# Fitting a minibinder to the strand edge of a GIY-YIG domain

How do you hold on to a surface made partly of bare backbone? An exposed strand edge offers hydrogen bonds, but water offers them too, so a binder must line up its own backbone and also satisfy the greasy and charged side chains on either side. That is our problem on a GIY-YIG domain-containing protein from a Nitrospinota bacterium. Every structure and outcome here is a computer's prediction, and none is a laboratory measurement.

Here is the target: MTDSGLYAIVLSLSRPKRVKVGKRGVSDFEKGTYIYIGSGRRNLSKRIARHKRSEKTFRWHIDYFRNHCRWVGALVYTDIVDECELAMRIEKAISGARHHKRFGASDCRCKGHLVFTGVTAEAAMRMIEYKI

And here is our 74-residue starting binder: MSKEEEAKKIKPNTIIPDKDKNEVRIEFKFGGSYLIIRPRNDKLIAILNDAIPSEIISKAMELAKKEYEEFKKQ

Predicted starting complex, target first:
């Protein structure tokens, strides 16, 4: 079975943080819930595991932000193939916002792959689960 | 045996299908660790909680896909 699909990593930031995100520079992150959307073709499970780990060589925008957050969980989708579509559907489902434009979007032209909401992480996960 | 080899041998502690809720809950021996499988039109296959150790995520996903296929047969 191919280890392929999309994921939505659910993170909670308990207080505002100023974080240097690689070459993007310093950004301000509000307290709240963040959903990071990504994919894998033959390494989906390894990518999810990597995002949960605190110790890693930083390579992606999300790596610079991850350790400031509490990992809450992940949602995994097979047969949805478009990261940008999933990000848009999640943003709509939780009435969220993509404040950090182009975050994680080096291979596409969408608004970005990091969705913010002020609702709790647990509520956000339920809303995504029922609407997507 | 290495942590990776131990992770490949991980078996679920409990598998709880529920047709009324359209879900399967898979619990592991690591305190409070579980995942939920909920078949949907968009084929959501797994929701992982915070207690699942990073080391077992690949095996946990493998088990989730197996249980998803079994659940769909009902």
């Amino acid at each position: 079975m191919t280890d392929s699909g999309l994921y939505a990593i659910v993170l909670s930031l308990s207080r505002p943080k100023r974080v240097k995100v690689g070459k993007r520079g310093v950004s301000d992150f509000e307290k709240g819930t963040y959903i990071y959307i990504g994919s894998g073709r033959r390494n989906l499970s390894k990518r999810i595991a990597r995002h949960k780990r605190s110790e890693k060589t930083f390579r992606w925008h999300i790596d610079y932000f991850r350790n400031h957050c509490r990992w809450v969980g992940a949602l995994v989708y097979t047969d949805i193939v478009d990261e940008c579509e999933l990000a848009m559907r999640i943003e709509k489902a939780i009435s969220g916002a993509r404040h950090h434009k182009r975050f994680g979007a080096s291979d596409c032209r969408c608004k970005g792959h990091l969705v913010f909401t002020g609702v709790t992480a647990e509520a956000a996960m339920r809303m995504i689960e029922y609407k997507i | 045996m290495s942590k990776e080899e131990e992770a490949k041998k991980i078996k679920p502690n409990t598998i709880i299908p529920d047709k009324d809720k359209n879900e399967v809950r898979i619990e592991f021996k690591f305190g409070g660790s579980y995942l939920i499988i909920r078949p949907r039109n968009d084929k959501l296959i797994a929701i992982l909680n915070d207690a699942i150790p990073s080391e077992i995520i690949s095996k946990a996903m493998e088990l989730a896909k197996k249980e998803y296929e079994e659940f769909k047969k009902q």

The binder's fourth strand pairs with the target's, A46 with target V76 and L48 with target A74. Its third strand reaches target E129, and its second helix lies against target S45, I48, A49 and K52. All mutations are in the binder. We compare each variant with the working design, the best so far, which begins as this starting sequence.

## A to V at position 51, I to V at position 57

Predicted affinity decreases sharply. In the working design, loop residue A51 grazes target K52, while helical I57 rests against target I48, A49 and K52. The variant has no reliable placement. Trimming I57 may loosen that patch, or branching may strain the loop.

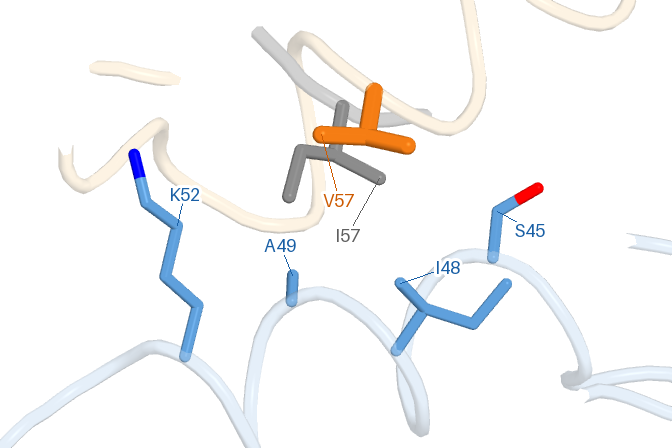
I to V at position 57, overlaid on the earlier pose near target S45, I48, A49 and K52, with the old side chain gray, the new one orange and target residues blue. Here and below, any dashes link polar atoms that lie close in one sampled model; a bond that most other predictions lack is treated as absent in the text.

## L to N at position 48, P to D at position 53

Computed binding goes down steeply. L48 pairs with target A74, and P53 restrains a loop beside target K52. Asparagine is less suited to strands and aspartate is more flexible than proline, so either could explain why no convincing complex emerges.

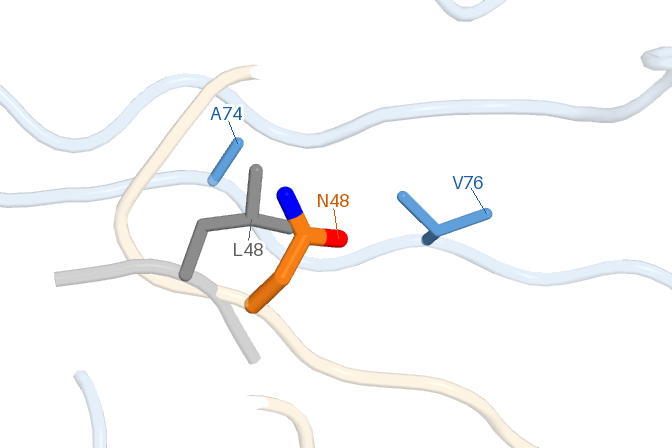
L to N at position 48, with target A74 and V76.

## L to T at position 48, I to Q at position 52

This is a much poorer predicted binder, again without a dependable pose. The original bonds, L48 to target A74 and I52 to target K52, use binder backbone. Threonine suits strands, so the loss may instead come from giving up hydrophobic side chains.

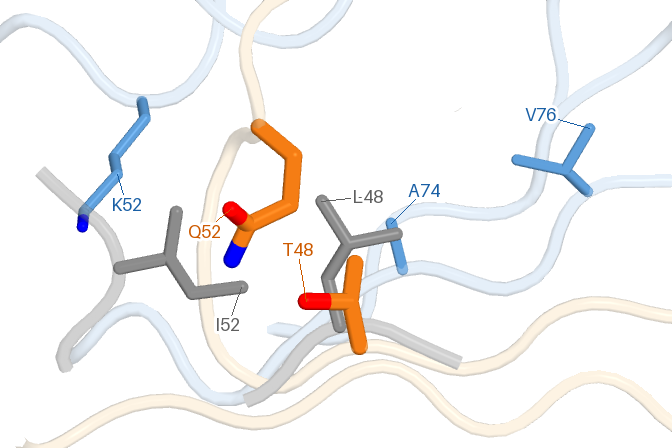
L to T at position 48 and I to Q at position 52, with target K52, A74 and V76.

## K to R at position 43, L to K at position 48

The modelled interaction gets far weaker. Arginine preserves the charge that K43 holds against target D79, whereas lysine introduces one beside the paired strands. That makes position 48 the likelier culprit, though the docking is too uncertain to show it.

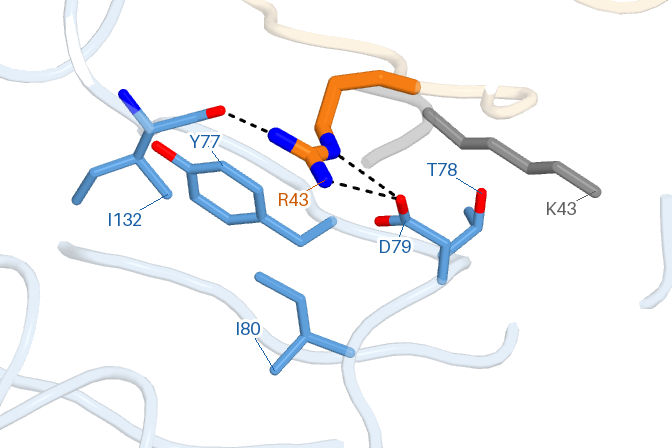
K to R at position 43, near target Y77, T78 and D79.

## R to Y at position 38, R to E at position 40

Predicted binding is greatly reduced. R38 forms a salt bridge with target E129, and R40 bonds to that residue's backbone. Removing both positive charges and adding a negative one plausibly repels the glutamate, and the variant finds no settled position.

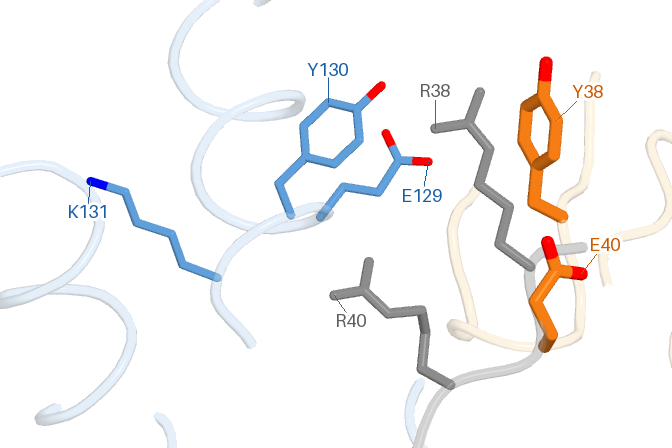
R to Y at position 38 and R to E at position 40, overlaid on the earlier pose by target E129, Y130 and K131.

## L to D at position 44, D to T at position 50

Computed binding goes down. Strand residue 44, previously a light contact, gains a hydrogen bond to target T78. But D50 anchors the loop through backbone bonds to target K52 and V72, and threonine merely brushes them. The lost anchor seems to outweigh the gain.

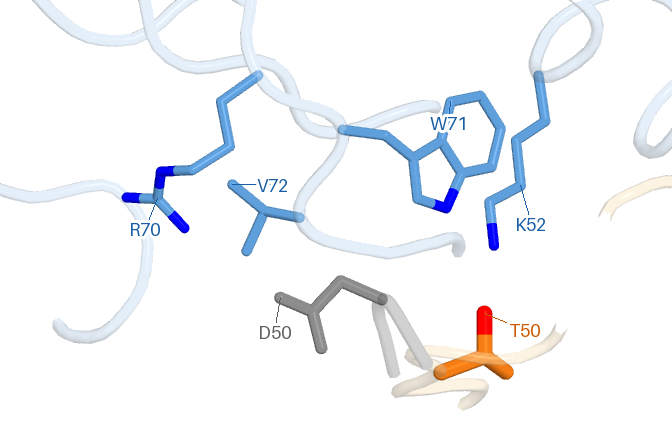
D to T at position 50, with target K52, W71 and V72.

## I to L at position 47, A to E at position 51

Predicted affinity decreases markedly, and the pose becomes unreliable. I47 lies against target L75 and E129, where leucine would keep the greasiness but change the shape. Glutamate might seem a partner for target K52, yet nothing suggests the loop accommodates it.

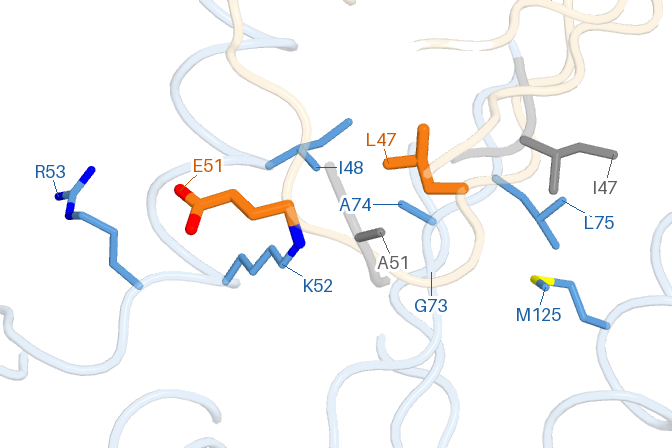
I to L at position 47 and A to E at position 51, with target K52, L75 and M125.

## D to M at position 42, L to Y at position 48

The modelled interaction gets weaker. The tyrosine reaches target M125, and the previously unengaged position 42 makes a backbone bond to target T78. However, the binder shifts, A46 unpairs from target V76, and I47 loses its packing. Perhaps the ring is too bulky for the original alignment.

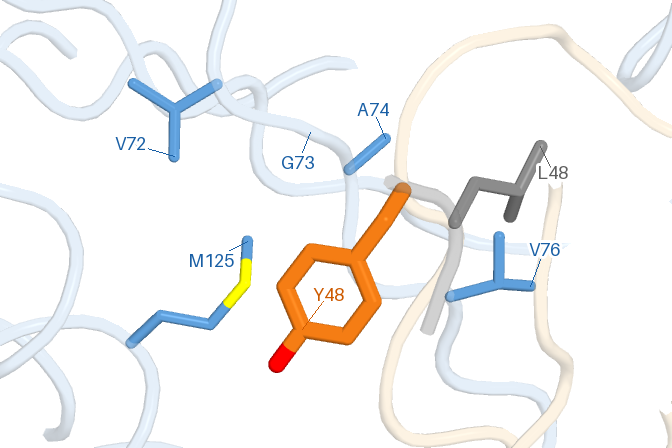
L to Y at position 48, with target A74, V76 and M125.

## N to Q at position 49, K to M at position 65

Predicted binding is reduced. Position 49 stays a glancing loop contact. On the helix, K65 forms a salt bridge with target D3 and a bond to the backbone of target T2. Methionine can make neither, a plausible cause, and binder M61 also leaves target V76.

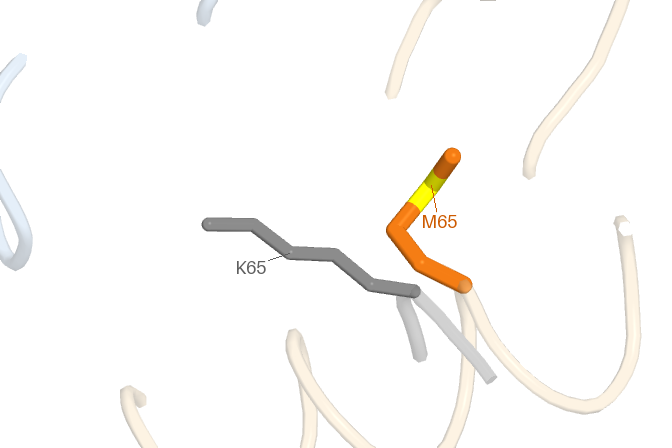
K to M at position 65, with the old binder overlaid on the new pose and no target residue close enough to draw.

## D to F at position 50, S to T at position 58

We get a far poorer predicted binder, with no trustworthy docking. Helical S58 only skims target S45 and K46, whereas D50 anchors the loop at target K52 and V72. As with threonine earlier, losing aspartate may disturb the loop's shape.

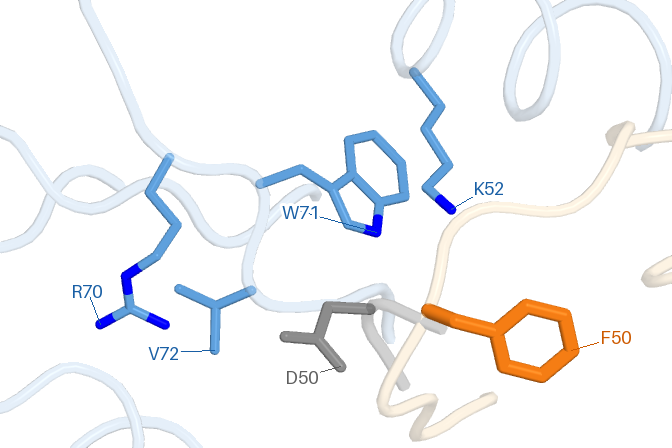
D to F at position 50, overlaid on the earlier pose near target K52, W71 and V72.

## S to H at position 58, M to I at position 61

Computed binding goes down a long way. M61 originally nestles against target S45 and V76; now both new helix residues meet target M1 instead. The binder moves, and D50 trades its backbone bonds for a salt bridge with target K52. The target's probably flexible terminus may offer poor support.

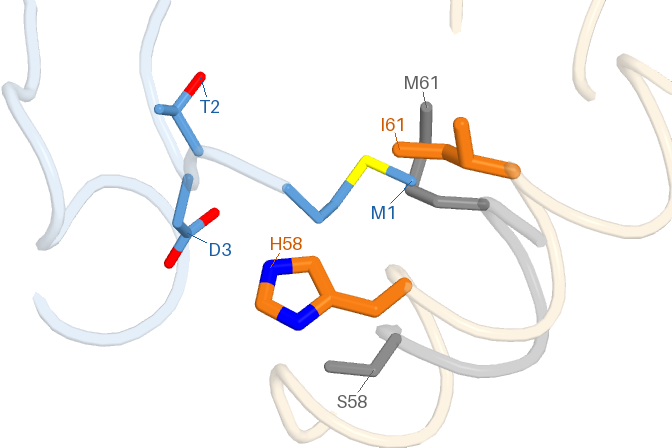
S to H at position 58 and M to I at position 61, near target M1, T2 and D3, with the old binder overlaid on the new pose.

## S to A at position 54, M to I at position 61

Predicted affinity increases, and this becomes the working design. I61 makes no lasting target contact, and position 54 moves from near target A49, K52 and R53 to skim target D3 and S45. In the shifted pose, binder R25 forms a salt bridge with target E129, and R40 with target D79, although R38 loses its own. Alanine favors helices and may help this arrangement. I61 also appears in the previous variant, so its company evidently matters.

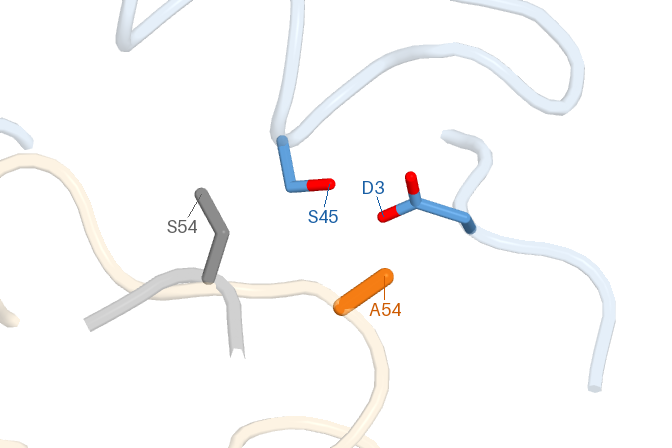
S to A at position 54, near target D3 and S45, with the old binder overlaid on the new pose.

## L to E at position 48, I to P at position 52

Against this new working design, the modelled interaction gets much weaker. L48 both pairs with and leans on target A74, and glutamate does neither. Position 52 remains peripheral, but the binder shifts and N49 loses its bond to target W71. A poorly tolerated charge or a kinked loop could be responsible.

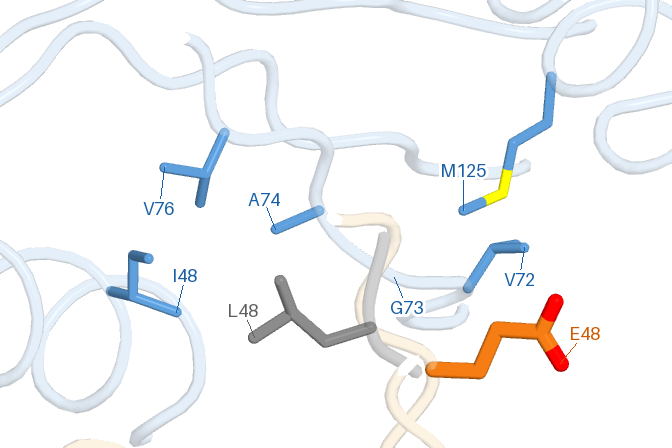
L to E at position 48, with target V72, G73, A74 and M125.

## K to Q at position 21, I to T at position 57

Predicted binding is heavily reduced. Position 21 loses a faint contact with target Y130, and position 57 still grazes target S45. Those small changes hardly explain it, but the pose moves and the R25 and R40 salt bridges break. I57 may support the binder's own fold.

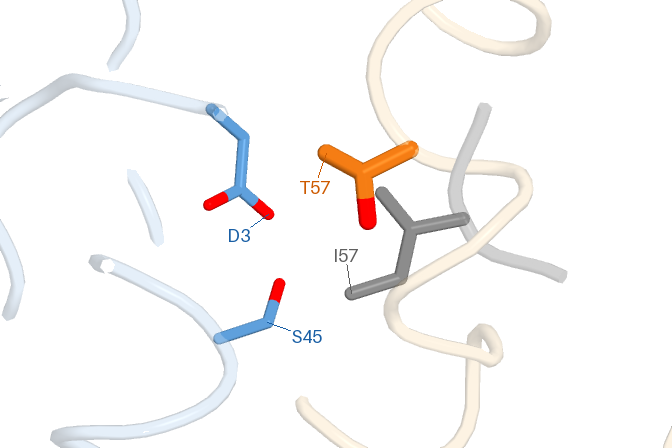
I to T at position 57, near target D3 and S45.

## K to N at position 43, A to M at position 46

Predicted affinity decreases drastically, leaving no credible pose. K43 lies along target T78 and D79, and A46 pairs with target V76. Asparagine removes a complementary charge, while methionine may crowd the strand junction.

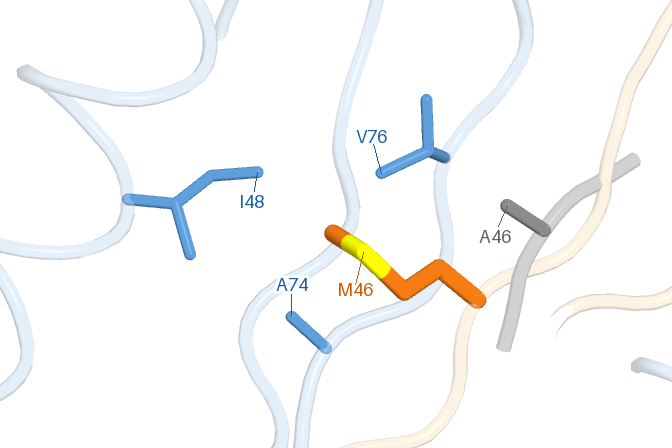
A to M at position 46, with target I48, A74 and V76.

## R to L at position 38, I to L at position 45

Computed binding goes up, and we carry both mutations forward. I45 contacts target Y77, whereas L45 spreads across target L75, Y77 and E129. L38 gives up arginine's bond to the backbone of target E129 but stays against that residue. R40 takes over the bond, leaving target D79. Broader nonpolar packing probably pays for the lost polar contacts, with R25 still answering the glutamate's charge, though we cannot separate the leucines' contributions.

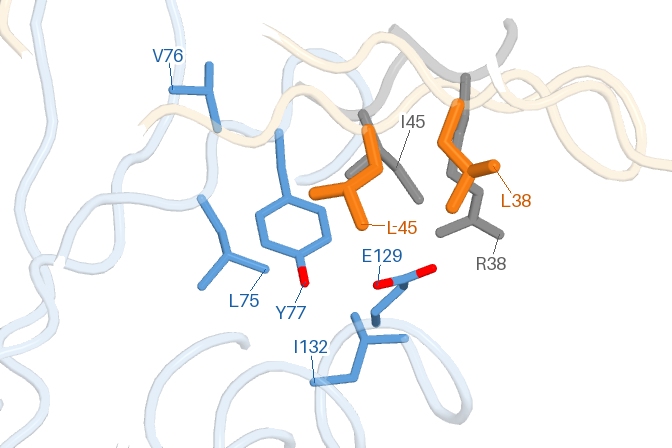
R to L at position 38 and I to L at position 45, with target L75, Y77 and E129.

## L to F at position 38, A to P at position 46

The modelled interaction gets far weaker. Yet F38 extends from target E129 to Y130, and P46 keeps a backbone bond with target V76, so the contacts do not explain the loss. Proline lacks an amide hydrogen and may strain the strand.

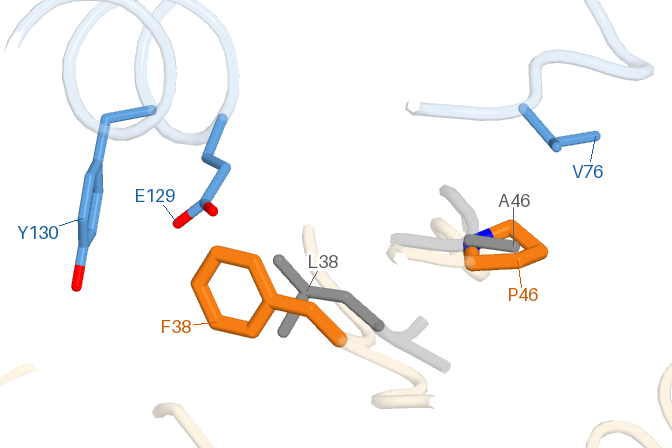
L to F at position 38 and A to P at position 46, with target V76, E129 and Y130.

## R to Q at position 40, I to H at position 47

This variant is a much poorer predicted binder, and its placement is uncertain. R40 bonds to the backbone of target E129, and I47 presses against the same residue. Glutamine is shorter and neutral, and histidine is a polar ring, so either might undo that grip.

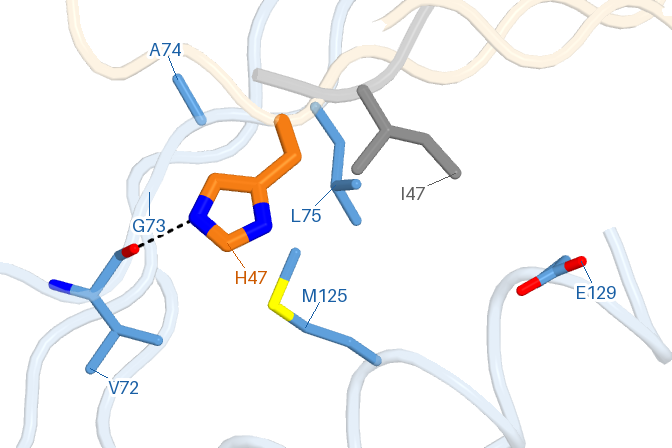
I to H at position 47, with target L75, M125 and E129.

## Y to F at position 34, L to Y at position 38

Predicted binding is reduced. Strand residue 34 loses its slight contact with target M125. Y38 adds a hydrogen bond to target E129, but R40 and L45 both let go of that residue. The ring may displace more useful neighbors.

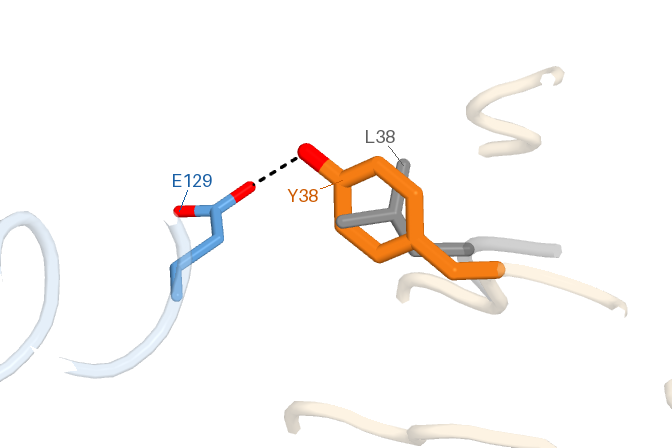
L to Y at position 38, with target E129.

## What this target wants

The best design combines R to L at position 38, I to L at position 45, S to A at position 54 and M to I at position 61. It is a far better predicted binder than the start, with a confidently modelled interface.

Its sequence is: MSKEEEAKKIKPNTIIPDKDKNEVRIEFKFGGSYLIILPRNDKLLAILNDAIPAEIISKAIELAKKEYEEFKKQ

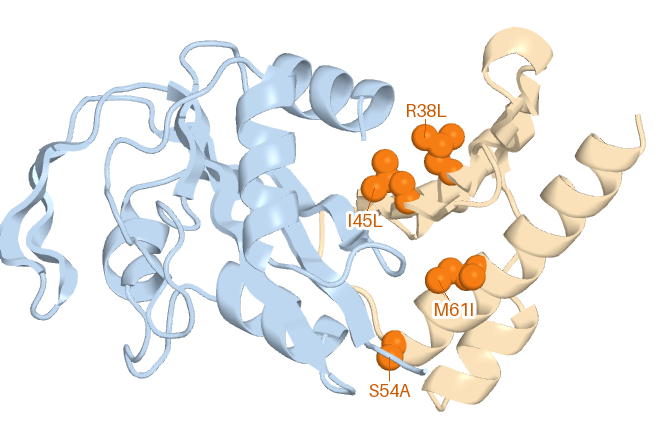
The final complex, with the target pale blue, the binder pale orange and side chains that differ from the start as orange spheres.

The predictions favor preserving the strand pairing, with small A46 opposite target V76 and aliphatic L48 opposite target A74. Around target E129 they favor shared duties: L38, L45 and I47 supply nonpolar packing, with L45 also covering target L75 and Y77, while R25 supplies the salt bridge and R40 the bond to its backbone. Binder K43 lies against target D79. In the loop, N49 bonds to target W71, acidic D50 meets target K52, and small A51 sits against target A49. On the helix, A54 fits beside target D3, and isoleucine is best kept at position 57.

They disfavor polar, charged or aromatic replacements at binder position 48, bulk or proline at 46, rings at 38, and loss of D50 or R40. Because the mutations come in pairs, each preference is an inference. Throughout, a new contact is poor compensation in predicted binding when the strand pairing or the grip on target E129 gives way.